# Nanobody mutations at an Lsr2 interface

The target is the Lsr2 protein from Micromonosporaceae.

Target sequence: MDSIDDILGDIPLPPYVTAEDVTFAIKAILVHAAEQWPDGPRCRNDRAPHPCRLHRWGRRILDQRGLTERQIHAMIAEQEAPRP

Starting nanobody, numbered sequentially along the chain: QVQLVESGGGLVQAGGSLRLSCAASGRTFRTVPMGWFRRAPGKEREFVATINWYNGKTFYTDSVKGRFTISRDHAKNTVSLQMNSLRPEDTAVYYCAAEAIVMTADSVSDLDYWGQGTRVTVSA

Predicted structure:
């Protein structure tokens, strides 16, 4: 057992989630999104089995902020929108 | 970039006490000092103690329970390890470890950061 990751598992969350936390959480979900592979979904960024540690962190931040799945989906779609 | 600086190591007689400190500095999205590891001569690095920065819950390896106490100071952004009833087998280089979420131009990553280490020698 060579790291804090191995001991704790998930990244600790603050008691209060800020708007900046939400912005970074959405980016983490997008960057570390699922990609389909023959042996199951993997993180597109680090190739670990999906959901990876940062994807889970992002989801936990959004859950702690109280966002619904519908709200999260809308925010993800907004960040992925093409720019003029 | 995060820098971790340990202090408080030294030479002490068995049964004695030392207090290690670890201060984190630098700019990241979220940096927290998280815990302590140690490496005895000729051995692999091993876990000693960790603390949840936010709720204060602690975890210790069995060989140090009841003798070592980890604590945190939010104002100073530090984590400390009080080591009591020291034994020769506690002789090691002690490393502070922290985890940070880091934003780069193209990514969000979590990185483990390690200090340079502080030497603790416990003489019989």
């Amino acid at each position: 057992m060579d790291s804090i990751d191995d001991i704790l598992g998930d990244i600790p969350l603050p008691p209060y989630v800020t708007a900046e936390d939400v912005t970074f959480a959405i980016k983490a979900i997008l960057v570390h999104a699922a990609e389909q592979w023959p042996d199951g979904p993997r993180c597109r960024n680090d190739r670990a089995p999906h959901p990876c540690r940062l994807h889970r962190w992002g989801r936990r931040i959004l859950d702690q902020r109280g966002l619904t799945e519908r709200q999260i989906h809308a925010m993800i779609a907004e960040q992925e929108a093409p720019r003029p | 970039q995060v820098q971790l600086v340990e202090s408080g190591g030294g030479l002490v007689q068995a049964g004695g006490s030392l207090r290690l400190s670890c201060a984190a500095s630098g700019r990241t999205f979220r940096t927290v000092p998280m815990g302590w590891f140690r490496r005895a001569p000729g051995k692999e690095r091993e876990f000693v103690a960790t603390i949840n920065w936010y709720n204060g819950k602690t975890f210790y390896t069995d060989s140090v329970k009841g003798r070592f106490t980890i604590s945190r100071d939010h104002a100073k952004n530090t984590v400390s390890l009080q080591m009591n009833s020291l034994r020769p087998e506690d002789t090691a280089v002690y490393y502070c470890a922290a985890e940070a979420i880091v934003m780069t131009a193209d990514s969000v990553s979590d990185l483990d950061y390690w200090g340079q280490g502080t030497r603790v020698t416990v003489s019989a």

Every structure and effect described here is a computed prediction, and none has been confirmed by experiment.

## CDR1 and CDR2 against the target's helices and proline-rich loop

F29Y, in the nanobody's CDR1, probably makes no difference to predicted binding. F29 lies against target E20, D21, F24 and W57, a partly acidic, partly aromatic patch that could plausibly take either ring. The variant cannot be placed reliably, so the hydroxyl's role is unclear, and the starting design remains the running best.

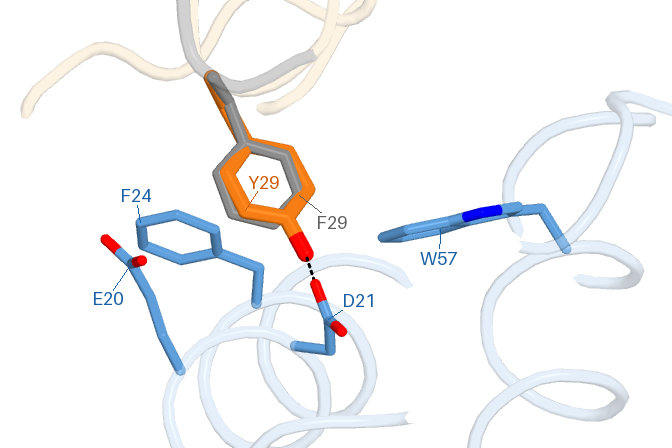
F29Y beside target E20, D21, F24 and W57, with the old side chain gray, the new one orange and target residues blue. Only one of the repeated predictions is pictured each time, with dashes for its possible hydrogen bonds; the text counts only contacts that most of the models share.

The Y54E variant is predicted to bind the target worse. In CDR2, Y54 rests along the target loop P12, L13, P14 and P15. Aromatic rings stack well on prolines, and a charged glutamate is presumably a poor substitute, although its own position is uncertain. We keep the tyrosine.

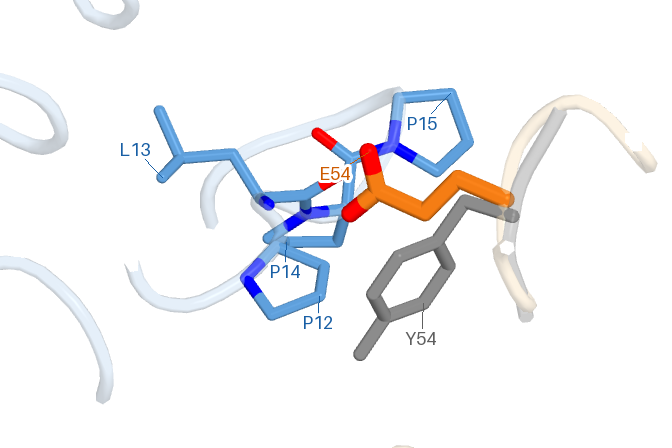
Y54E, with the variant laid onto the earlier design's pose, beside target P12, L13, P14 and P15.

## CDR3 along the target's helices

Variant A105L behaves as a compromised binder in the prediction. A105 in CDR3 only grazes target K27, and the leucine design has no dependable pose. The larger side chain may be hard to accommodate, but so light a contact does not explain the loss. Alanine stays.

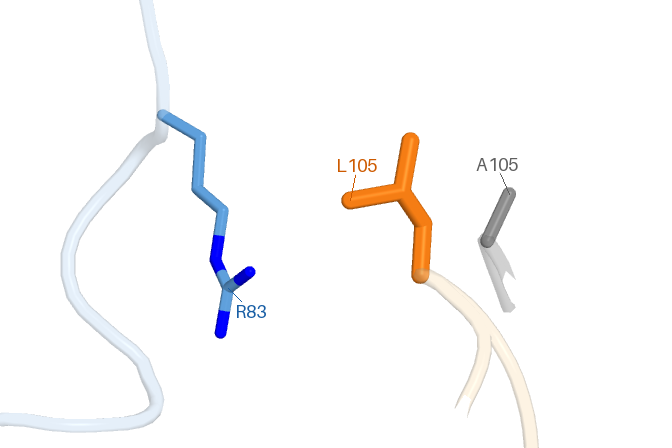
A105L, shown with target R83.

If we introduce D110T, what we see is tighter predicted binding. D110 in CDR3 forms a salt bridge with target R53 and leans on L54, but it also sits close to the target's negatively charged D5. Threonine keeps the L54 contact and gives up both charge interactions. My reading is that relief from the repulsion, perhaps helped by a methyl group that suits leucine, outweighs the lost bridge. This design becomes the running best.

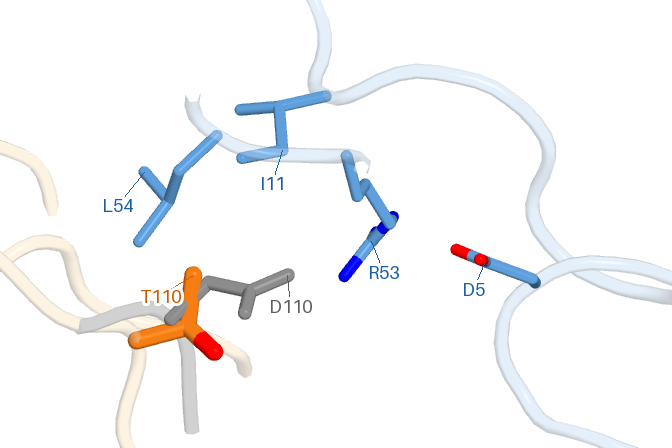
D110T among target D5, I11, R53 and L54.

## The aromatic contacts and salt bridges

With F29Y added to the T110 design, predicted binding is likely equal to that of the running best. This time we can see the tyrosine: it keeps the contacts with target E20, D21, F24 and W57 and adds a hydrogen bond to D21. That bond may only repay the cost of taking the hydroxyl out of water. The mutation is not carried forward here.

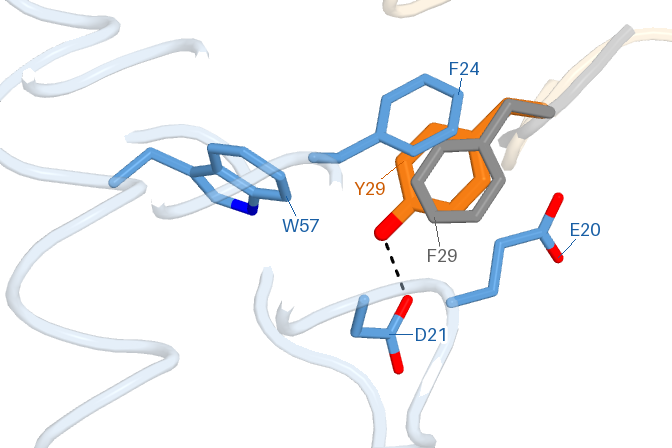
F29Y against target E20, D21, F24 and W57.

Y54F together with T110S probably impairs binding, according to the prediction. The first mutation removes the hydroxyl from the ring on the target's proline-rich loop, and the second removes a methyl from the residue touching target L54. Either trim could weaken the packing, but without a trustworthy pose or separate designs I cannot divide the blame. Both are dropped.

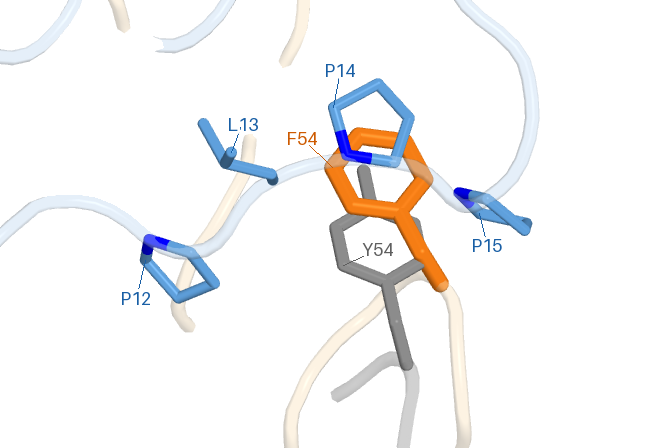
Y54F, from the design with T110S, beside target P12, L13, P14 and P15.

The R30M variant is expected to bind the target far worse. R30 in CDR1 lies against target P14 and makes a salt bridge with D21. Methionine offers a long nonpolar chain but no charge, and the variant finds no convincing placement. That suggests the charged head matters, and that packing on proline cannot stand in for it. Arginine is retained.

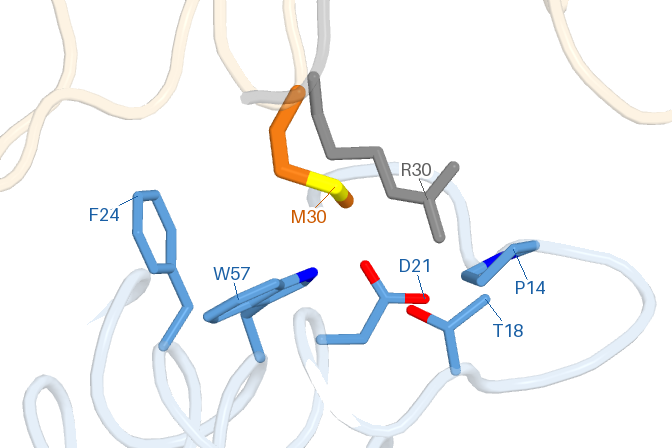
R30M near target P14, T18, D21, F24 and W57.

The variant carrying R30K and V108N is modelled as a severely compromised binder. Lysine keeps the charge that pairs with target D21 but lacks arginine's flat, forked hydrogen-bonding group. V108 in CDR3 sits against target K27 and A28, with a backbone hydrogen bond to H32, and asparagine would bring a polar amide to that packing site. The new pose is unreliable and either mutation could be responsible, so this does not rule out lysine alone. Neither is kept.

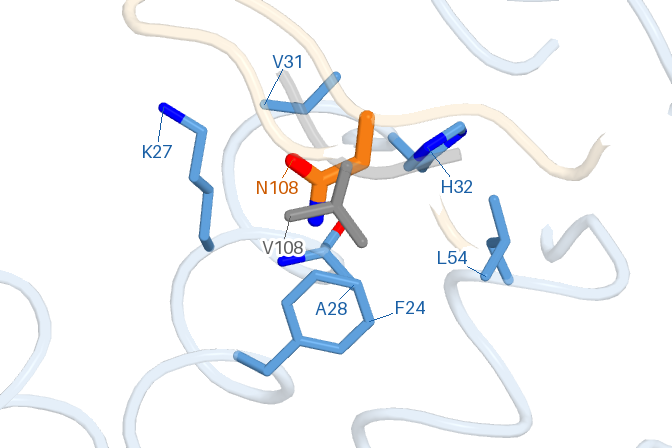
V108N, from the design with R30K, near target F24, K27, A28, V31, H32 and L54.

If we introduce Y54F and E99D, we get much looser predicted binding. Besides altering the ring on the target's prolines, this shortens the CDR3 side chain that forms a salt bridge with target R53. Aspartate may fail to reach, though there is no secure pose to check. The loss exceeds that of the earlier Y54F pair, which casts suspicion on E99D without isolating it. The running best is unchanged.

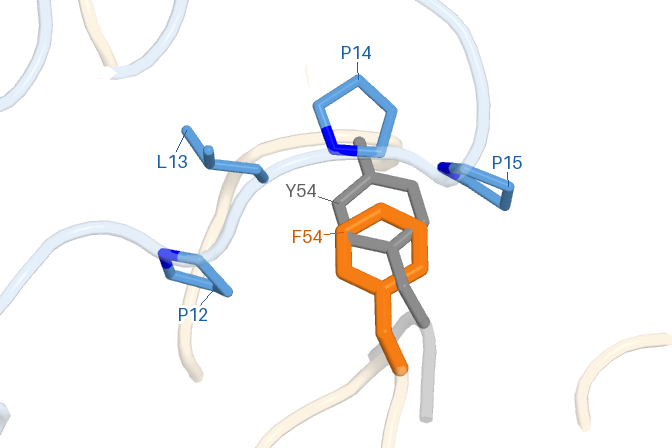
Y54F, from the design with E99D, beside target P12, L13, P14 and P15.

## CDR3 around target K27

For D106A, computed binding is likely on a par with that of the running best. Aspartate and alanine both merely brush target K27 and V31. An acid near a lysine might look useful, but this one makes no steady salt bridge, so there is apparently little to lose. D106 stays.

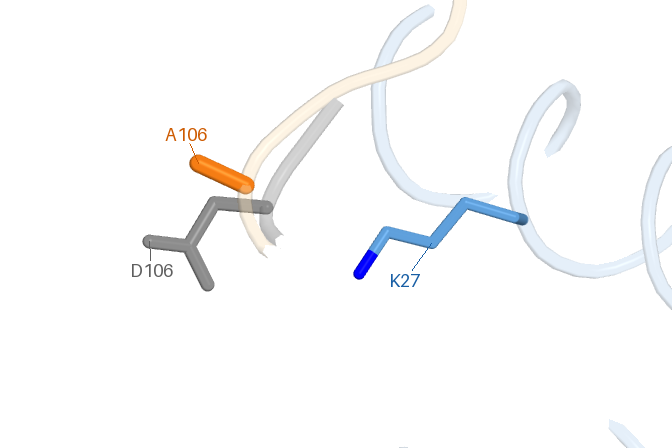
D106A beside target K27.

M103V probably improves modelled binding. Methionine reaches both F24 and K27 on the target helix, whereas valine touches only F24. The contacts alone therefore do not explain the gain. One possibility is that a short, branched side chain steadies CDR3 and gives up less freedom on binding. V103 joins T110 in the running best.

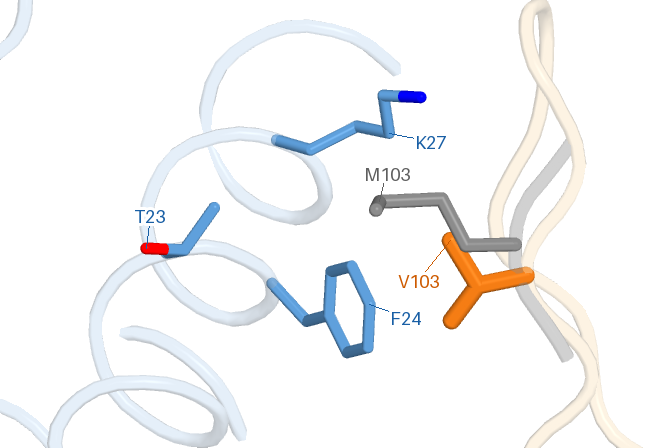
M103V beside target T23, F24 and K27.

The variant with F59Y and V108Y is predicted to bind far worse. F59 in CDR2 has no persistent contact with the target, while V108 fits against target K27 and A28 and bonds through the backbone to H32. I suspect a bulky ring at 108 disrupts this close approach, but the variant's placement is uncertain and an indirect effect of F59Y remains possible. Both mutations are discarded.

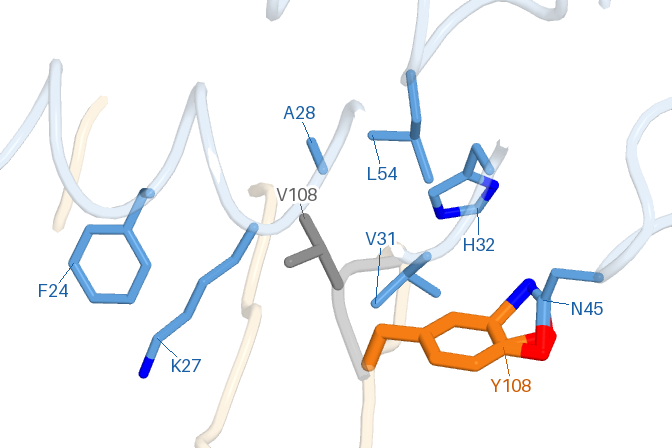
V108Y, from the design with F59Y, near target residues including K27, A28, V31 and H32.

## The target's N-terminal helix, aromatic patch and proline-rich loop

The variant combining F29Y and D112V behaves as an improved binder in the prediction. Y29 again lies on target E20, D21, F24 and W57 and hydrogen-bonds to D21. At the end of CDR3, valine takes over aspartate's contact with target I4, giving that hydrophobic residue a nonpolar partner. Elsewhere, binder M34 loses contact with target I4, and binder T50 with target L8. Because F29Y alone is neutral in earlier designs, D112V is the likelier contributor, but it is never tested separately. Both enter the running best.

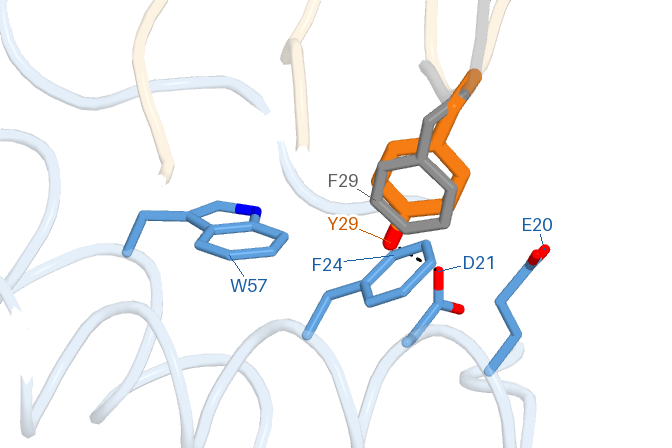
F29Y, from the design with D112V, against target E20, D21, F24 and W57.

If we now introduce Y54E, the modelled binding is far looser. Glutamate gives up the tyrosine's packing along target P12 to P15 and forms a salt bridge with target R60. Binder W53 picks up a contact with target P12, while binder R30 loses its contact with P14. The new ion pair seems poor compensation for a ring spread over the loop, in keeping with the earlier Y54E design. Tyrosine stays.

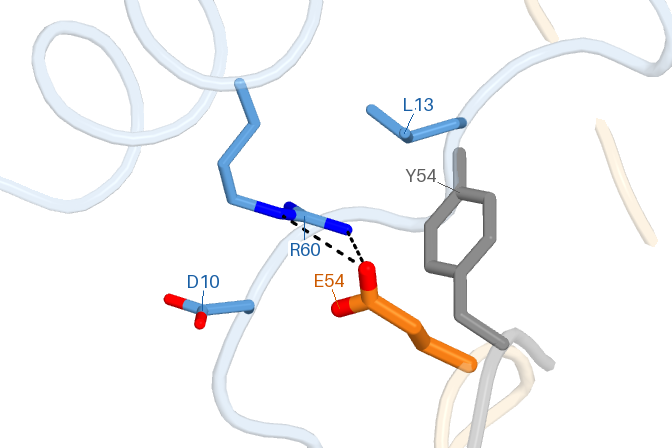
Y54E, with the old binder laid onto the new pose, near target D10, L13 and R60.

## The middle and base of CDR3

For the reversion V103M, predicted binding is likely worse than that of the running best. Methionine keeps target F24 and regains K27, and binder I101 now touches F24 too. However, the backbone hydrogen bond between binder T104 and target K27 disappears. Valine may let the loop sit in a way that is worth more than the extra packing. The comparison favors it in both directions, and we keep it.

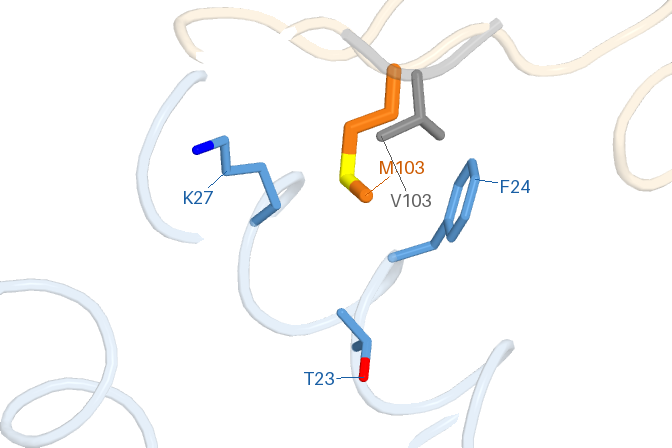
V103M beside target T23, F24 and K27.

L111I probably leaves predicted binding unchanged. Neither leucine nor isoleucine makes a lasting target contact from this CDR3 position, and the two have similar size and hydrophobicity, so the interface presumably notices little. L111 is retained.

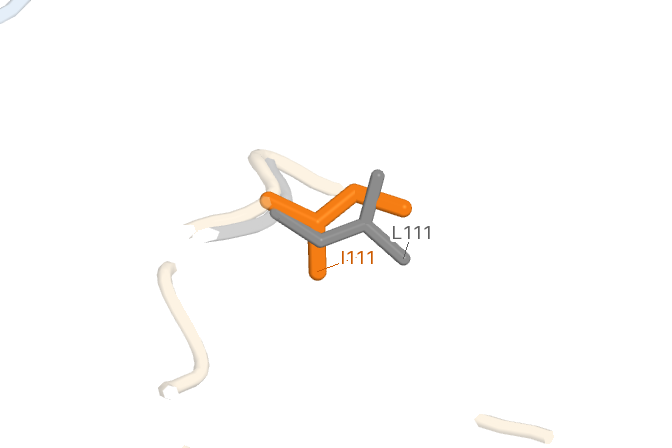
L111I, with no target residue close enough to be drawn.

## The interface as a whole

The best design overall carries F29Y, M103V, D110T and D112V. It is predicted to bind far better than the starting nanobody, with moderate confidence in the modelled interface.

Final sequence: QVQLVESGGGLVQAGGSLRLSCAASGRTYRTVPMGWFRRAPGKEREFVATINWYNGKTFYTDSVKGRFTISRDHAKNTVSLQMNSLRPEDTAVYYCAAEAIVVTADSVSTLVYWGQGTRVTVSA

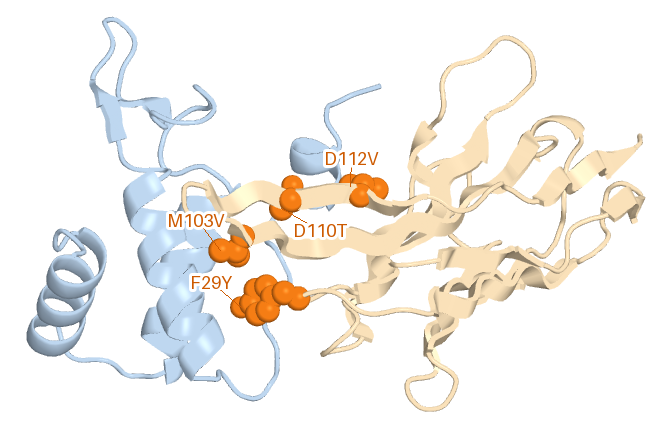
The final complex, with the target pale blue, the binder pale orange and side chains that differ from the start as orange spheres.

In CDR1 and CDR2, the predictions favor an aromatic ring at binder position 29 against target F24 and W57, arginine at 30 to pair with target D21, and tyrosine at 54 along the proline-rich loop. In CDR3 they favor compact, uncharged side chains: valine at 103 on target F24 and threonine at 110 on target L54.

On the weaker evidence of paired mutations, they also favor valine at 108 against target K27 and A28, glutamate at 99 to reach target R53, and valine at 112, which joins framework F37 and W114 around target I4.

The predictions argue against glutamate at 54, methionine at 30 or 103, leucine at 105, aspartate at 110 beside target D5, and possibly a polar or bulky residue at 108. They also caution against choosing a side chain just because it adds a salt bridge or touches more of the target, since either can come at a cost to the interactions around it.